The surface this nanobody covers has two main parts: one face of a helix, where hydrophobic side chains lie among polar ones, and a neighbouring loop that runs into a strand, offering aromatic rings and exposed backbone. It belongs to a flagellar brake protein from a Clostridiaceae bacterium. All structures and binding effects described here are computed predictions, and none is an experimental finding.

Target sequence: MANIGLTLGNKLEVELYDSSNERIKLLLVSQFERFLPDGSMEILAPIHGGRIYPVHRGAEMDIIFERKGELYKFRATALERRIEGNIYLLRIMPKSGEEHLQRRNFFRFSCLLDVRLRMFETRDTREEDRGKYTKAITKDISGGGLCLLTNQKPVLGWFVEGDLDIGSNLHFIGRIVRVIDIHDKGKFRYEAGIEFVDINEKDRQKVISFIFESQRKLLKKGWLTK

Starting nanobody: EVQLVESGGGLVQAGGSLRLSCAASGFTVSNWDMGWYRQAPGKQRVVVASIFRNGITFYPDSVKGRFTISRDNAKNTVYLQMNSLKPEDTAVYYCAKLPLILTGIVHWGQGTQVTVSS

Residues are numbered sequentially along each chain, without an antibody numbering scheme. Each mutant is compared with the baseline, the best design up to that point.

Binder Ser50, in CDR2, rests against Phe212 of the target helix. What does Ser50→Arg do?

Prediction: The swap is predicted to impair binding severely and is dropped. No reliable complex emerges, so there are no new contacts to read. A long, charged side chain probably cannot fit where a small serine meets an aromatic ring.

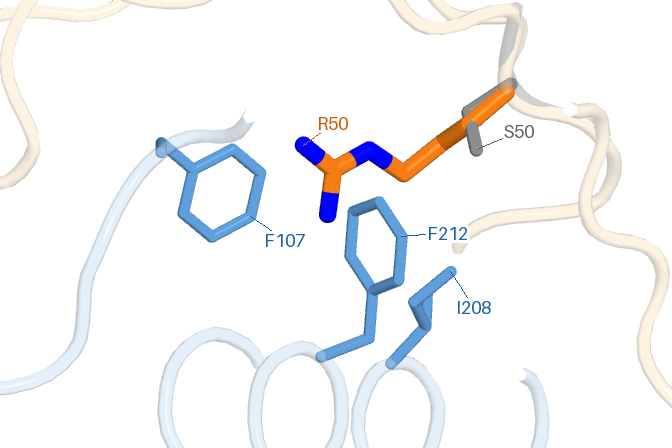
Ser50→Arg with target Phe107, Ile208 and Phe212; in the close-ups the old side chain is gray, the new one orange and the target blue. Here and below, any dashes link polar atoms that lie close in one sampled model; a bond that most other predictions lack is treated as absent in the text.

Pro99, in the binder's CDR3, only grazes target Phe107. How does Pro99→Gln fare?

Prediction: This mutant is predicted to bind far worse, and its placement on the target is uncertain. So slight a contact hardly explains the loss. Proline restricts the backbone, and it may hold CDR3 in the shape its neighbours need. Pro99 stays.

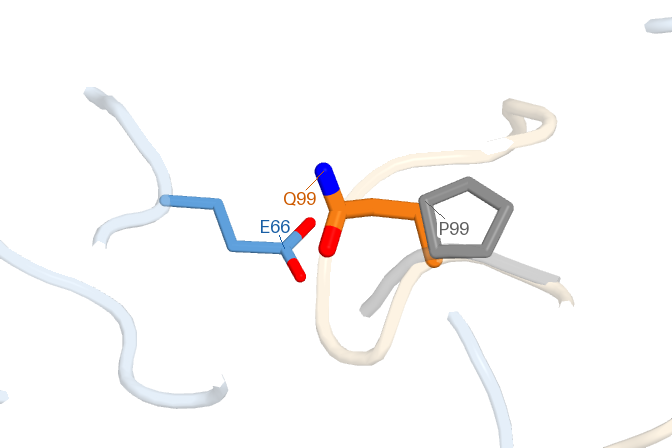
Pro99→Gln, shown with target Glu66.

The ring of binder Phe58, in CDR2, lies across Ile208, Ser209 and Phe212 of the target helix. What follows from Phe58→Asp?

Prediction: Aspartate is predicted to weaken binding greatly, leaving no trustworthy arrangement of the two proteins. The likely cost is a broad nonpolar surface traded for a charge that prefers water. The baseline keeps Phe58.

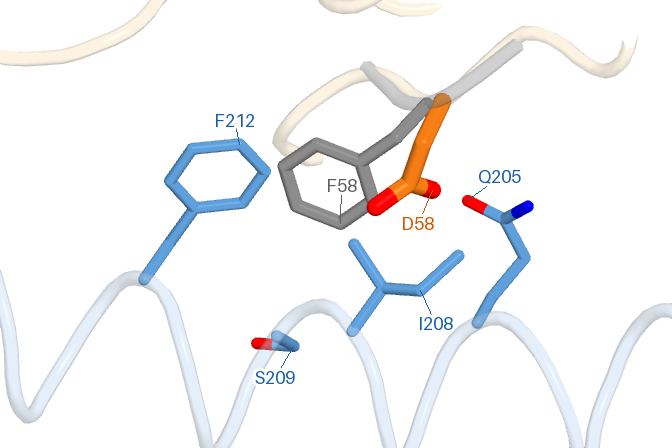
Phe58→Asp beside target Gln205, Ile208, Ser209 and Phe212.

Next door, binder Thr57 makes a hydrogen bond from its backbone to target Gln205. What happens with Thr57→Ile?

Prediction: Binding is predicted to stay about the same, and the swap is not adopted. Ile57 makes the same bond. Because that contact uses the main chain, the choice between these side chains seems to matter little.

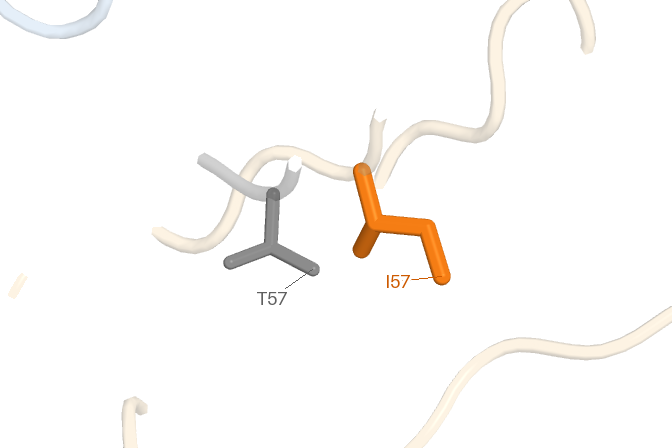
Thr57→Ile, with no target residue near enough to draw.

Binder Ile56, also in CDR2, sits against Phe106 in the target loop and Arg204 in the helix. What is the effect of Ile56→Asp?

Prediction: The mutant is predicted to bind much worse, with no dependable model of the complex, so Ile56 remains. Aspartate could in principle pair with an arginine. The result suggests that nonpolar contact with the ring and the arginine's hydrocarbon stem is worth more here.

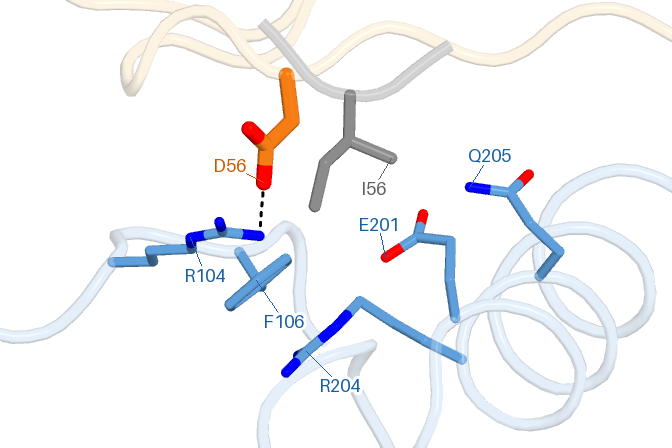
Ile56→Asp among target Arg104, Phe106, Glu201, Arg204 and Gln205.

In CDR3, binder Leu100 touches target Leu71, while its backbone hydrogen-bonds to that of target Arg108. What comes of Leu100→Ile?

Prediction: Predicted binding is essentially unchanged, and the baseline stands. Ile100 keeps both the Leu71 contact and the backbone bond. This site apparently accepts either branching pattern in a hydrophobic side chain of this size.

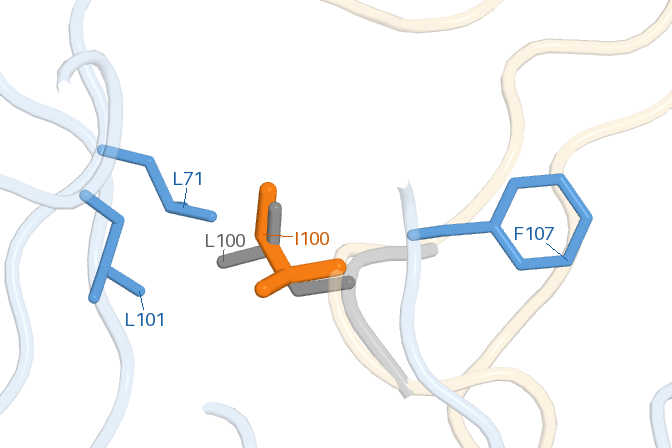
Leu100→Ile with target Leu71, Leu101 and Phe107.

Binder Phe52, in CDR2, spans target Phe106 and Ile208, touching both loop and helix. Where does Phe52→Pro lead?

Prediction: Proline is predicted to impair binding heavily and is discarded. The nanobody finds no convincing position on the target. Proline lacks the ring's reach and may also distort the CDR2 backbone, and this mutant cannot separate the two effects.

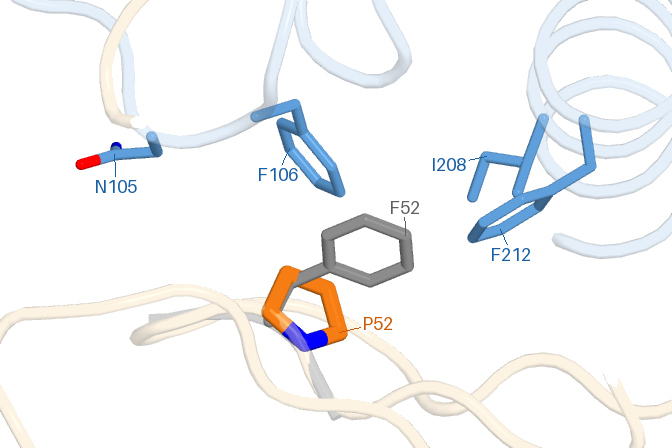
Phe52→Pro near target Asn105, Phe106, Ile208 and Phe212.

Arg53, in the binder's CDR2, hydrogen-bonds to the backbone of target Arg104 and leans on Asn105. How does Arg53→Lys compare?

Prediction: The lysine mutant is predicted to bind far worse and cannot be placed with confidence, so it is set aside. Both residues are positive, which suggests that the difference lies in arginine's longer reach or its flat, hydrogen-bonding tip.

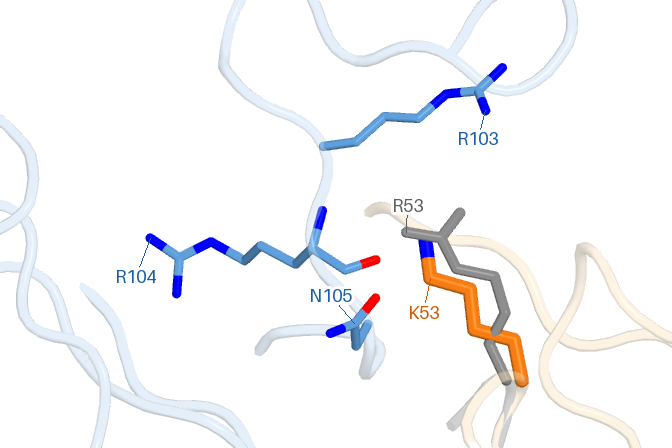
Arg53→Lys alongside target Arg103, Arg104 and Asn105.

Binder Leu98, in CDR3, nestles against target Phe107 and Phe212. What does Leu98→Arg bring?

Prediction: The swap is predicted to weaken binding sharply and is not kept. No credible bound structure results. Arginine probably forces both bulk and charge into a nonpolar spot beside the two rings.

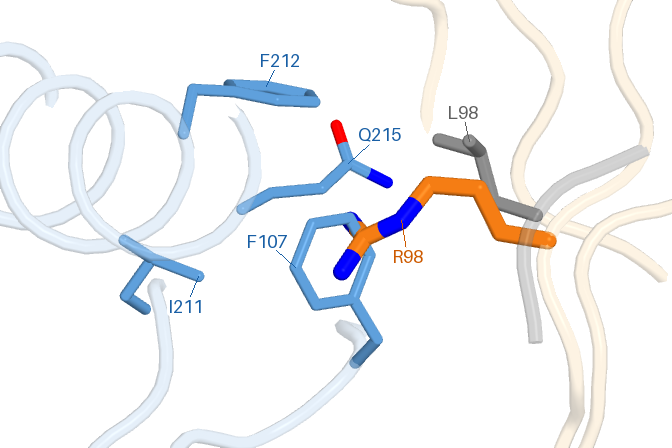
Leu98→Arg with target Phe107, Ile211, Phe212 and Gln215.

What about Leu98→Ile, at that same binder position against target Phe107 and Phe212?

Prediction: This mutant too is predicted to bind far worse, again without a reliable complex, and Leu98 stays. Isoleucine matches leucine in size and greasiness but branches closer to the backbone. Taken with the arginine result, this suggests that the site needs leucine's shape as well as its nonpolar character.

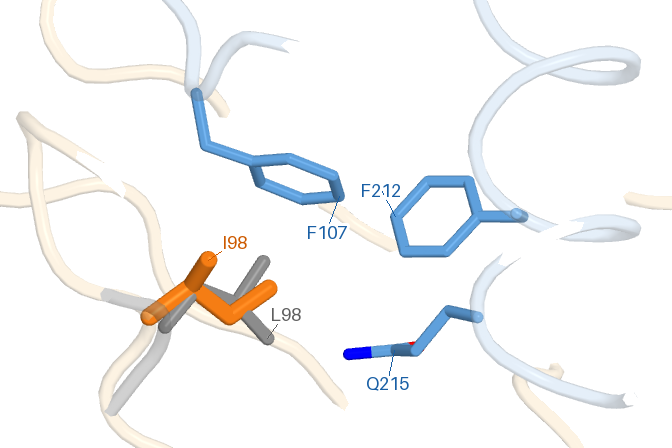
Leu98→Ile with target Phe107, Phe212 and Gln215.

Binder Leu100 still has its side chain on target Leu71 and its backbone paired with target Arg108. How does Leu100→Gln turn out?

Prediction: Glutamine is predicted to improve binding, and this mutant becomes the baseline. Gln100 retains the old contacts, touches target Glu66 and Gly69, and hydrogen-bonds to the Gly69 backbone. Elsewhere, binder Trp32, Thr103 and Ile105 gain contacts with target Glu66, Leu27 and Lys11, respectively. The amide may help by offering a hydrogen bond that neither leucine nor isoleucine can make with its side chain, though the wider adjustment could also contribute.

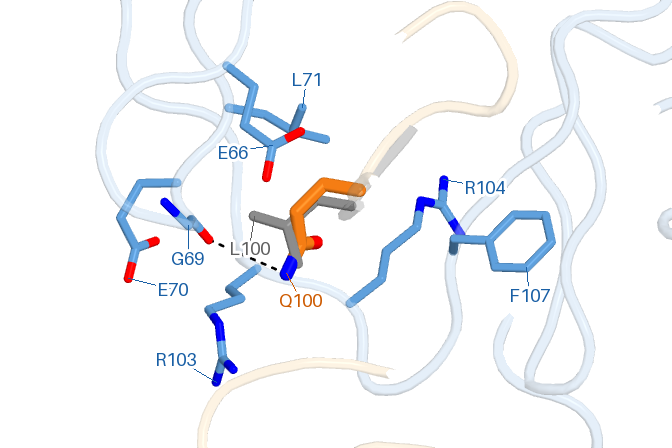
Leu100→Gln amid target residues including Glu66, Gly69, Leu71 and Arg103.

In this baseline, binder Arg53 lies against target Arg103, positive charge close to positive charge. What does Arg53→Lys do in this setting?

Prediction: Lysine is again predicted to impair binding severely and is dropped. Lys53 hydrogen-bonds to the backbone of target Arg104 and touches Arg104 and Asn105, while binder Leu102 gains contact with target Leu27. However, binder Phe52 and Leu98 lose their packing with target Phe107, as does binder Tyr37 with target Gln215. Those losses plausibly outweigh the local gains, and the side chain is still positive beside an arginine-rich loop.

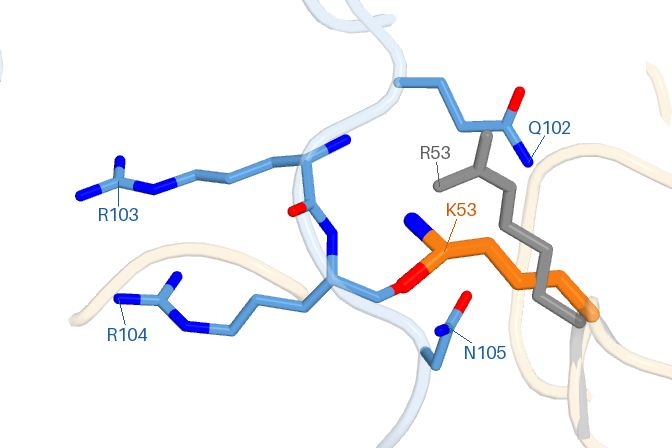
Arg53→Lys with target Gln102, Arg103, Arg104 and Asn105.

Starting from the same binder Arg53, close against target Arg103, what is the result of Arg53→Ile?

Prediction: This swap is predicted to strengthen binding, and it joins Gln100 in the baseline. Ile53 settles against target Gln102 and Asn105. In CDR1, binder Thr28 and Asn31 gain hydrogen bonds to target Glu99, and Asn31 meets target Leu101. In exchange, binder Trp32 leaves target Glu66 and Gly69, and binder Gln100 also leaves Glu66. A compact, uncharged side chain probably relieves repulsion and lets the target loop lie closer to CDR1.

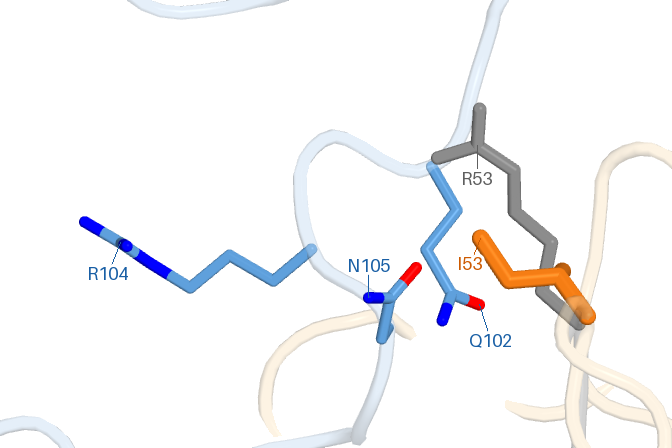
Arg53→Ile beside target Gln102, Arg104 and Asn105.

Binder Phe58 continues to cover target Ile208, Ser209 and Phe212. What changes with Phe58→Tyr?

Prediction: The mutant is predicted to bind about as well as the baseline, which keeps Phe58. Tyr58 covers the same residues and adds a hydrogen bond to Ser209, while binder Ile105 picks up target Lys226. The new bond may only repay the cost of displacing water. Set beside the aspartate result, this points to the ring as the useful feature.

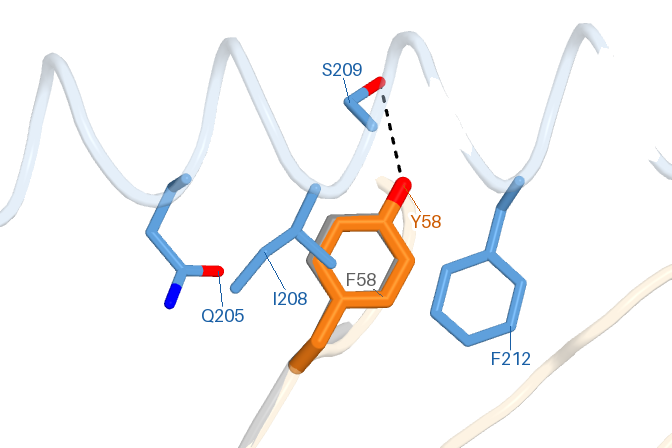
Phe58→Tyr with target Gln205, Ile208, Ser209 and Phe212.

Binder Ile53 now contacts target Gln102 and Asn105. How does the design respond to Ile53→Trp?

Prediction: Tryptophan is predicted to weaken binding, so Ile53 stays. Trp53 touches the same residues, and binder Ile105 gains target Lys226, so the contacts do not explain the decline. Perhaps the large, rigid ring fits this loop less comfortably; being uncharged does not appear to be the whole requirement.

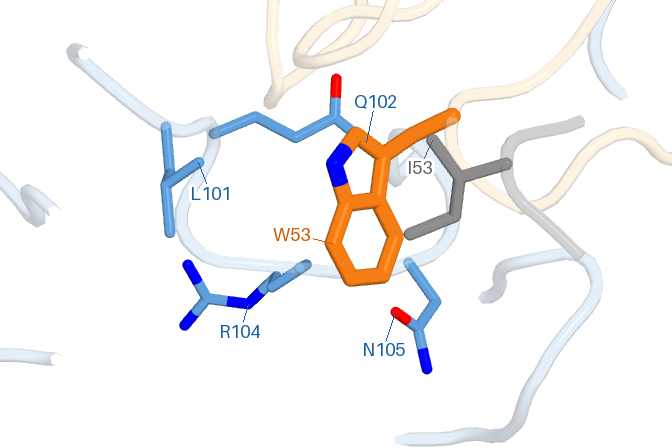
Ile53→Trp near target Leu101, Gln102, Arg104 and Asn105.

Tyr59, in the binder's CDR2, just brushes target Gln205. What does Tyr59→Arg do?

Prediction: The swap is predicted to leave binding much as it is and is not carried forward. Arg59 likewise scarcely reaches Gln205, while binder Asn31 switches its hydrogen bond from target Glu99 to target Lys73. Position 59 probably lies too far toward the edge for this change to count.

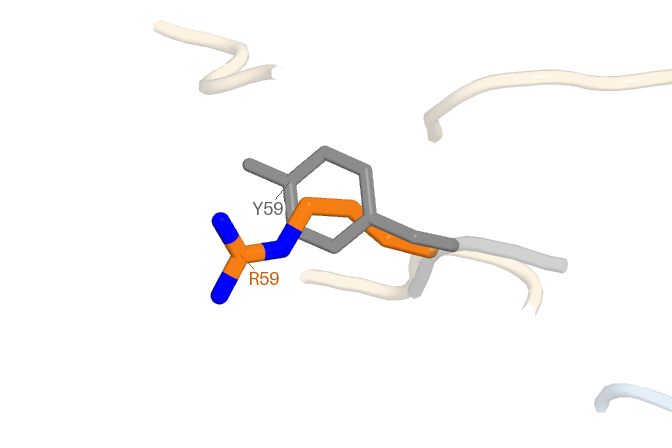
Tyr59→Arg, with no target residue close enough to be shown.

The best design overall carries Arg53→Ile and Leu100→Gln. It is predicted to bind far better than the starting nanobody, although confidence in its modelled interface is only moderate.

Final nanobody: EVQLVESGGGLVQAGGSLRLSCAASGFTVSNWDMGWYRQAPGKQRVVVASIFINGITFYPDSVKGRFTISRDNAKNTVYLQMNSLKPEDTAVYYCAKLPQILTGIVHWGQGTQVTVSS

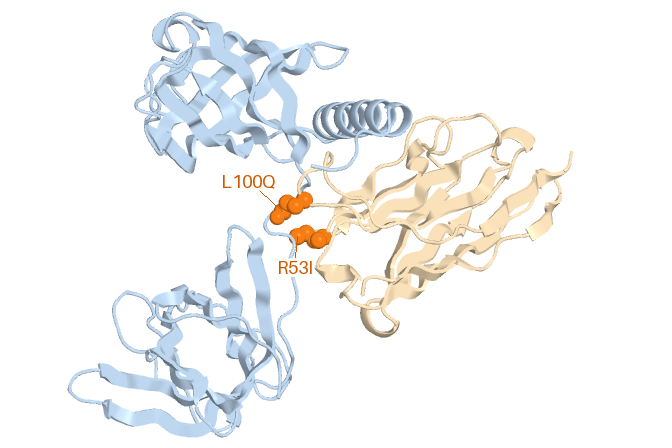
The whole final complex, with the target pale blue, the binder pale orange and the side chains changed by Arg53→Ile and Leu100→Gln as orange spheres.

What, then, does this target want from a binder? The predictions favor a closely fitted, largely nonpolar cover over target Phe106, Phe107, Ile208 and Phe212. On the binder, that means aromatic rings at 52 and 58, isoleucine at 56, leucine in particular at 98 and a small residue at 50, with Pro99 probably shaping CDR3. Around this core, the backbones of binder residues 100 and 102 pair with target Arg108. Binder framework residues Tyr37 and Gln44 hydrogen-bond to target Gln215 and Arg216, though no mutant tests them.

Along the target loop, the predictions favor a compact, uncharged side chain at binder position 53 and a polar amide at 100. In the final model, Gln100 touches target Gln102 and bonds to the backbone of target Arg103, so its partners appear to depend on the rest of the design. Binder positions 57 and 59 tolerate the swaps tried. The changes to avoid are charge in the nonpolar core, proline at 52, and lysine or tryptophan at 53. Even a swap that looks conservative, such as Leu98→Ile, can carry a large predicted cost.